Mutating a minibinder against a halobacterial helix-turn-helix protein

The target was a helix-turn-helix domain-containing protein from Halobacteria.

Target sequence: MTVTTEFLIRSPHLPFVGLAESLDSGQFECVHGLCLEHDARVFVVYLEPDESVTEDDLLAFDEVVEVTSLGRASGKDVYQVTIELADVVSEAFSPERFTATQMEPTVVTPEGWYEKKLFQHYEAFNGMRARCEEYGIDIDLISIAQNPSEDDESSQYGLTDRQHEALTLAISRGYYESPRQASTEELAEEMGISQPSMSSLLRRGERQLLTSTLGTEPDLNTLSS

Starting binder sequence: SERDELKRNLIRYSRRFLKRRGFSDEEVQDAGRFVISQFRHSDDEFEPIAAVFEQLEELIRRR

Computed backbone of the complex, before any changes:
Amino acid sequence: MTVTTEFLIRSPHLPFVGLAESLDSGQFECVHGLCLEHDARVFVVYLEPDESVTEDDLLAFDEVVEVTSLGRASGKDVYQVTIELADVVSEAFSPERFTATQMEPTVVTPEGWYEKKLFQHYEAFNGMRARCEEYGIDIDLISIAQNPSEDDESSQYGLTDRQHEALTLAISRGYYESPRQASTEELAEEMGISQPSMSSLLRRGERQLLTSTLGTEPDLNTLSS
Amino acid sequence: SERDELKRNLIRYSRRFLKRRGFSDEEVQDAGRFVISQFRHSDDEFEPIAAVFEQLEELIRRR
Repeated sequence: MTVTTEFLIRSPHLPFVGLAESLDSGQFECVHGLCLEHDARVFVVYLEPDESVTEDDLLAFDEVVEVTSLGRASGKDVYQVTIELADVVSEAFSPERFTATQMEPTVVTPEGWYEKKLFQHYEAFNGMRARCEEYGIDIDLISIAQNPSEDDESSQYGLTDRQHEALTLAISRGYYESPRQASTEELAEEMGISQPSMSSLLRRGERQLLTSTLGTEPDLNTLSS
Repeated sequence: SERDELKRNLIRYSRRFLKRRGFSDEEVQDAGRFVISQFRHSDDEFEPIAAVFEQLEELIRRR
């Protein structure tokens, strides 16, 4: 039974906290990316343009070893940032021991990193928390929810709540019928979001269902452990 | 446009990233085509970026 978790990671060794402290908004989003050799990690960082952060500002942080400006997306400045992690952070979050699906971008704040992740089961989450504590990294649990009963197909496939809501609405309004009975714009209005956001939710939800059922990626979101 | 600039920057980054790590010329050129295809098939600007970095991670993992 999968679990949806929200938690705060705190440690004096976390990267990017100093950047968050320097921002007027006091926070920014990032998507963690690929593991490189040793302790290096590549992140994609999204910054509000009115914060006026430059490549040189980012490179001034000791943990930052490479920065590439990628331009703008959805009104935010986008940077590729390579970070050299402290040993304790790298060990605590070793990829071979950490199996979770990122549900939303990480929010970096002066307090630490806010995460929303899907784990295959409670023991996977508890294992991550115990390992972090072993390395002196605090995990403050904000919320944890078991995906309901064995009959809940959304939990079997690793859908986020938003993706499940979007797909369920689309099905019930006949979006997937031939001929189609609802447009993406109509669905978006019902959910109170933009048409591009609705299109993105449907596409990501569809991808998640297909990969989970057809086995085209590692089986991270299945019931097996 | 902002979208065209983002696409160009991702192509340049992806090719340089793979070239520095010893990938073949064909694989480096394929990275550019992958970026173009992601932007052609999506109106979302965040999804192509995520897809590009997921692909780079996959290529490194499978080496």

All structures and binding changes were computed rather than measured, reflecting how a structure prediction model rated each variant's interface.

The first mutant, F46W, enlarged the binder's Phe46, which lay in helix 3 against target Tyr46 and Ser74. Computed binding hardly changed, so the starting design remained the running best. The binder shifted, and the tryptophan met target Val31 and Pro105 instead, perhaps trading one patch for an equivalent one.

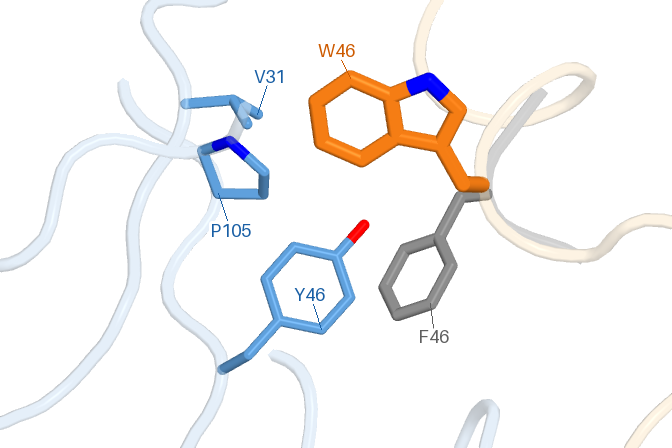
F46W with target Val31, Tyr46 and Pro105, showing the old side chain in gray, the new one in orange and target residues in blue. In every panel, a dashed line is a polar contact in that particular model; only those that persist from model to model count as bonds in the text.

L6W replaced Leu6 of binder helix 1, which rested on target Leu70. Predicted affinity fell sharply. The tryptophan reached target Gly71, Arg72 and Ala73, the binder moved, and its Phe46 left target Tyr46. The ring was probably too bulky for the leucine's place.

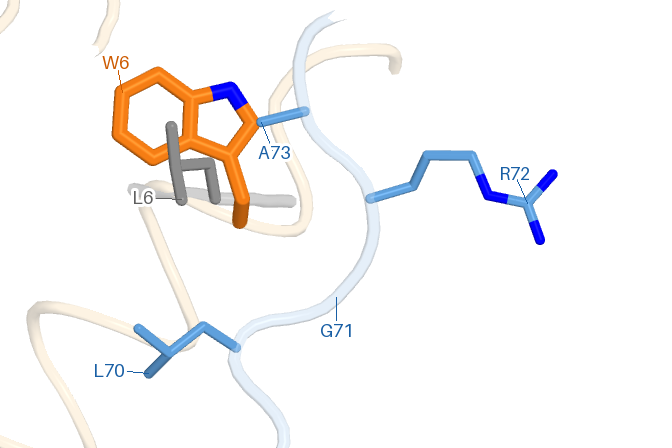
L6W beside target Leu70, Gly71, Arg72 and Ala73.

Q38E put a negative charge in binder helix 2, where Gln38 had no lasting contact with the target. Computed binding went up, and this mutant became the running best. The glutamate had no lasting partner either, so direct contacts did not explain the gain.

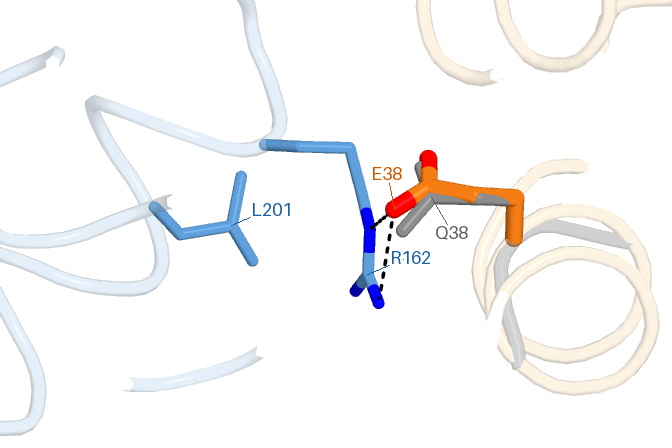
Q38E with target Arg162 and Leu201.

E57Q removed the charge from the binder's Glu57, a helix 3 residue touching target Leu34. Affinity was expected to stay about level, and the mutation was not kept. The glutamine held on to Leu34 and hydrogen-bonded to the backbone of target Cys35. Binder Arg62 also came near target Arg203, a repulsion that may have offset the new bond.

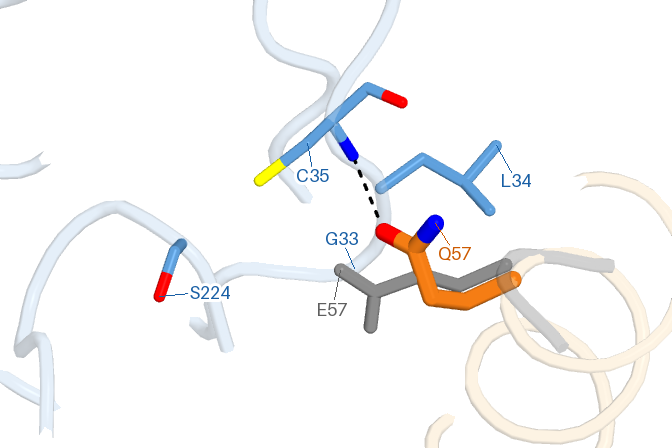
E57Q near target Gly33, Leu34 and Cys35.

Q55K, L56E and E57K changed consecutive residues in binder helix 3. Gln55 had no regular partner, Leu56 grazed target Leu34, and Glu57 leaned on it. Computed binding went down. The binder shifted, though these positions kept similar contacts. Replacing a leucine with a charge beside a hydrophobic patch may have been costly, but no mutation could be singled out.

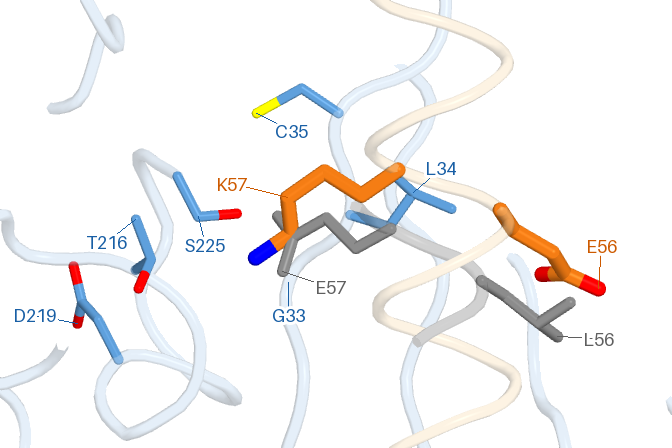
E57K and L56E with target Gly33, Leu34, Cys35 and Asp219.

The next mutant combined Y13N, E45H and F46L. Binder Tyr13, in helix 1, lay across target Thr68 and Gln80. The binder's loop residue Glu45 hydrogen-bonded to target Ser74, and its Phe46 touched target Tyr46, Ala73 and Ser74. The combination was expected to reduce affinity greatly. In a shifted pose, Asn13 hydrogen-bonded to target Gln80, while His45 and Leu46 both touched target Tyr46 but not Ser74. Losing either aromatic ring, or the bonds to Ser74, could have been responsible.

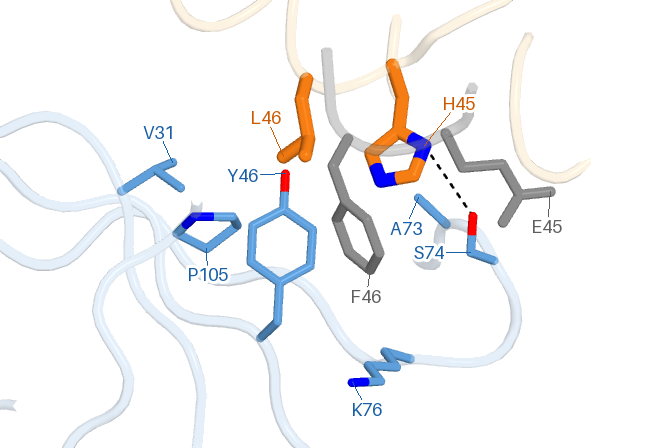
F46L and E45H with target Tyr46, Ala73 and Ser74.

Y13Q, R33Q and E58D replaced the same binder tyrosine over target Thr68 and Gln80, along with Arg33 and Glu58, which had no stable target contacts. Computed binding dropped steeply. Gln13 hydrogen-bonded to target Gln80, Gln33 brushed target Gly192, and Asp58 bonded to target Ser200. The added polar contacts apparently could not make up for the missing ring, though its role was not isolated here.

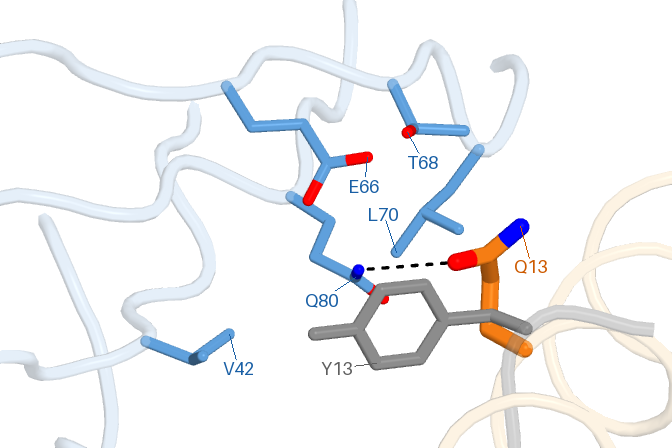
Y13Q among target Glu66, Thr68, Leu70 and Gln80.

F46P, E47D and F53L all fell in binder helix 3. Phe46 sat against target Tyr46, Ala73 and Ser74, Glu47 had no fixed partner, and Phe53 nestled among target Val42, Val44, Leu70 and Gln80. A large loss of affinity was predicted. Leu53 reached only Val44, Pro46 made no lasting contact, and binder Glu45 let go of the target, although Asp47 hydrogen-bonded to target Tyr46. The leucine probably underfilled its site, and the proline may have distorted the adjoining loop.

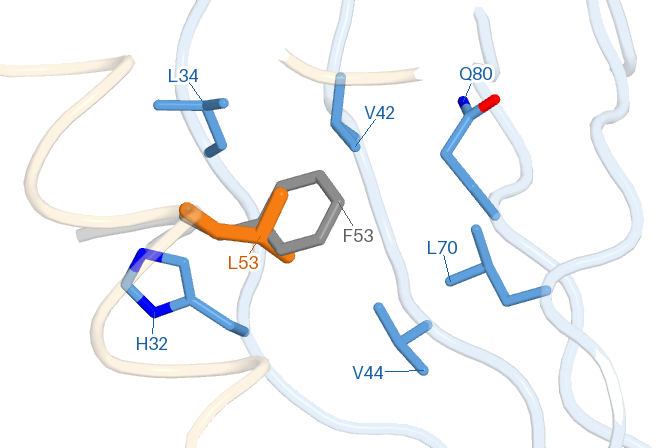
F53L with target Leu34, Val42, Val44, Leu70 and Gln80.

Y13L changed only the binder tyrosine that covered target Thr68 and Gln80. Computed binding went down a long way. The leucine settled on target Leu70 and Gln80 as the binder moved, and binder Phe53 lost its hold on both. Together with the asparagine and glutamine mutants, this suggested that neither a smaller polar nor a smaller hydrophobic side chain could stand in for the tyrosine's broad ring.

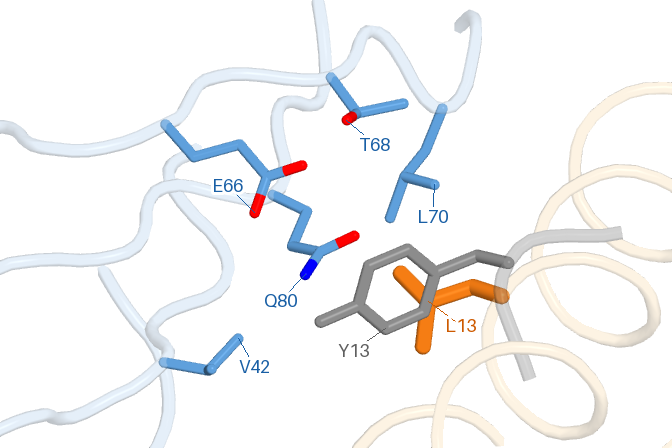
Y13L among target Val42, Thr68, Leu70 and Gln80.

E2D shortened the binder's Glu2, which lay against target Arg72. Predicted affinity held steady, and the running best stayed the same. The aspartate only skimmed Arg72, suggesting that this peripheral contact mattered little.

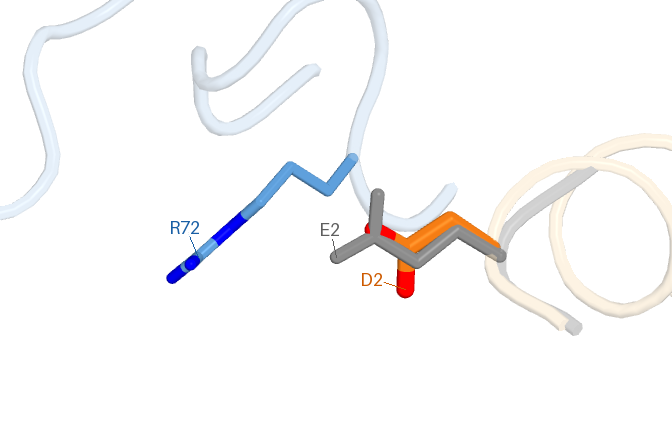
E2D beside target Arg72.

E5D made the same swap at binder Glu5, in glancing contact with target Leu70. Computed binding was essentially unchanged, and the mutation was set aside. The aspartate touched Leu70 just as lightly, as might be expected at the rim of an interface.

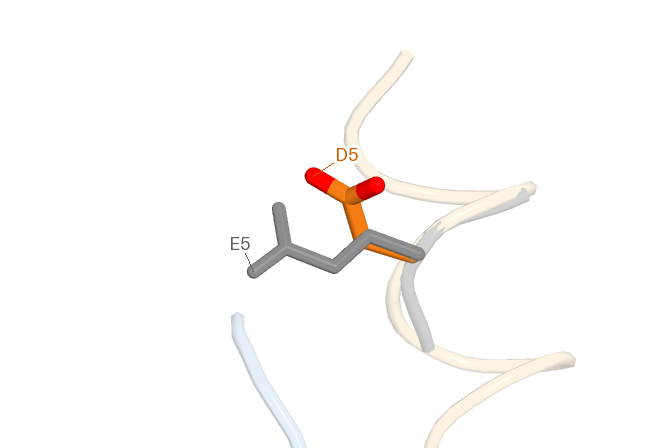
E5D, with no target residue close enough to be drawn.

L56I altered the shape of binder Leu56, which just reached target Leu34. This was expected to reduce affinity. The isoleucine still grazed Leu34, but the binder shifted and its Phe17 lost contact with that residue. Leu56 may have helped position its neighbors, which would also fit the earlier loss in the mutant containing L56E.

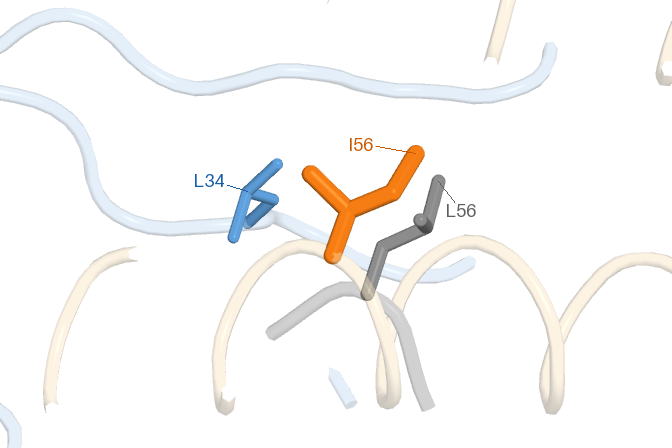
L56I next to target Leu34.

F46M, E57Q and E58D came together in binder helix 3. Phe46 touched target Tyr46, Ala73 and Ser74, Glu57 touched target Leu34, and Glu58 had no consistent partner. Computed binding rose, and all three joined Q38E in the running best. In the shifted pose, Met46 rested on target Tyr46, Gln57 hydrogen-bonded to the backbone of target Cys35, and Asp58 formed salt bridges with target Arg203 and Arg207. Binder His41 also met target Ile193. The charge pairing plausibly helped, but E58D had appeared in a much poorer mutant and E57Q alone had been neutral, so the gain could only be assigned to the combination.

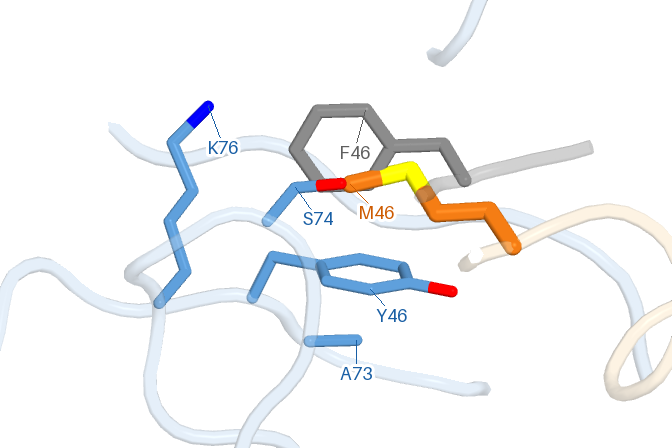
F46M with target Tyr46, Ala73, Ser74 and Lys76.

E54D trimmed binder Glu54, which brushed target Arg204. No real change in affinity was predicted, and the mutation was not carried forward. Asp54 sat more firmly against Arg204, and binder Gln55 hydrogen-bonded to it, but binder Asp58 lost its salt bridge to target Arg207. These changes may have cancelled out.

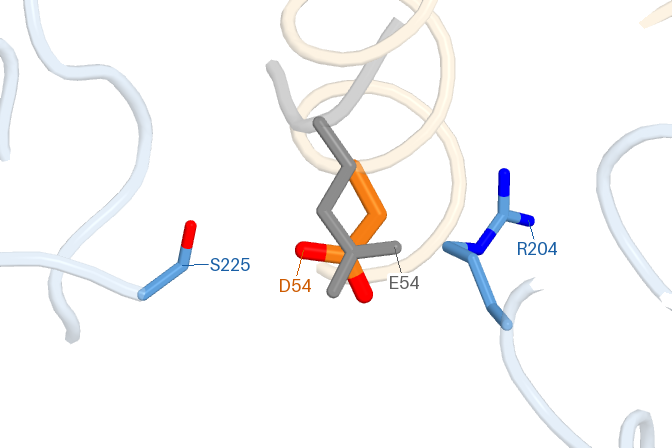
E54D near target Arg204 and Ser225.

Another mutant carried N9F, E54P and I60K. Binder Asn9 lay on target Leu70 and hydrogen-bonded to its backbone, Glu54 grazed target Arg204, and Ile60 lightly touched target Cys35 and Leu36. Computed binding plunged. The binder could not be placed reliably, so its new contacts were unknown. Phenylalanine could not have made the asparagine's hydrogen bond, and a proline within helix 3 was another plausible cause.

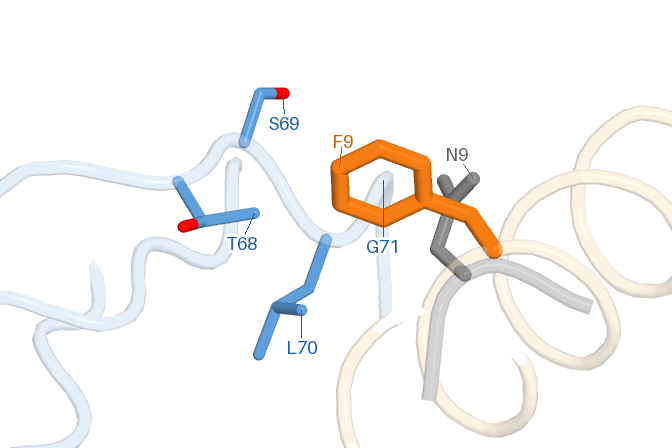
N9F laid onto the earlier design's pose, with target Thr68, Ser69, Leu70 and Gly71.

E2Y, N9L and A50T replaced the binder's Glu2, which touched target Arg72, its Asn9, bonded to the backbone of target Leu70, and its Ala50, which had no persistent contact. Together they were expected to reduce affinity severely. The predicted placement was again too uncertain to read contacts from. Both mutants lacking Asn9 had fared this way, hinting that its hydrogen bond anchored helix 1, although neither changed it alone.

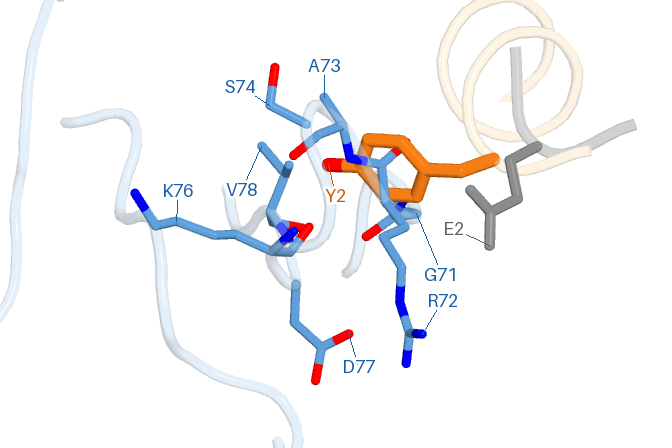
E2Y laid onto the earlier design's pose, with target Gly71, Arg72, Ala73 and Ser74.

E5D, A51G and Q55Y changed binder residues with little or no contact: Glu5 skimmed target Leu70, Ala51 skimmed target Arg204, and Gln55 had no settled partner. Computed binding stayed about where it was, and the running best was retained. Asp5 and Gly51 kept those faint contacts and Tyr55 found none, which probably explained the lack of effect.

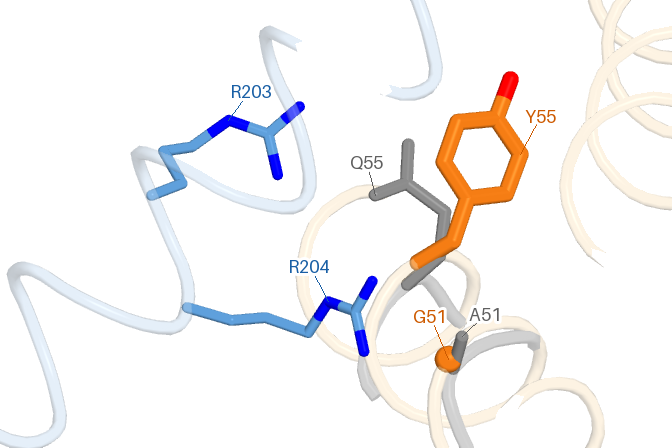
A51G and Q55Y with target Arg203 and Arg204.

The best design overall carried Q38E, F46M, E57Q and E58D. Its computed binding was far better than that of the starting design, and its interface was predicted with confidence.

Final binder sequence: SERDELKRNLIRYSRRFLKRRGFSDEEVQDAGRFVISEFRHSDDEMEPIAAVFEQLQDLIRRR

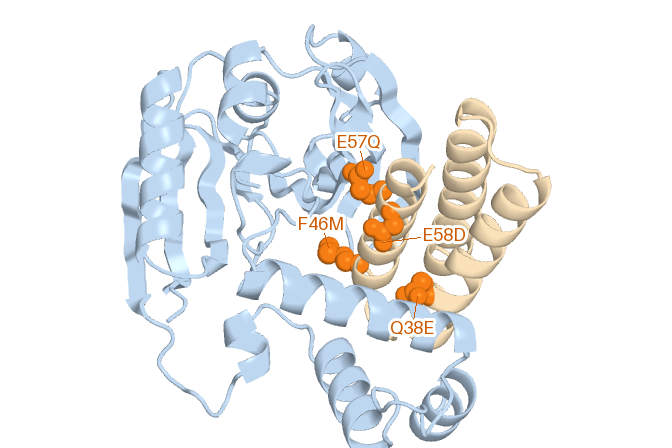
The final complex, with the target in pale blue, the binder in pale orange and the side chains changed by Q38E, F46M, E57Q and E58D as orange spheres.

The predictions favored a binder that covered the target's strands with closely fitted side chains. The clearest cases were binder Tyr13, with its ring over target Thr68 and Gln80, and binder Leu6 on target Leu70. Evidence from combined mutations also supported Asn9 as a hydrogen-bond partner for the backbone of target Leu70, and Phe53 as a large aromatic over target Leu34, Val42 and Val44. Binder position 46 was more tolerant, accepting phenylalanine, tryptophan or methionine.

Facing the target's arginine-rich helical surface, the predictions favored acidic residues. In the final complex, binder Glu38 paired with target Arg204, and binder Asp58 with target Arg203 and Arg207. Extra polar contacts, such as the bond from binder Gln57 to target Cys35, did not by themselves raise computed binding. The predictions argued against tryptophan at binder position 6, smaller side chains at 13 and even a subtle change to Leu56. Less certainly, they disfavored hydrophobic replacements for Asn9, a smaller residue at 53 and prolines in helix 3.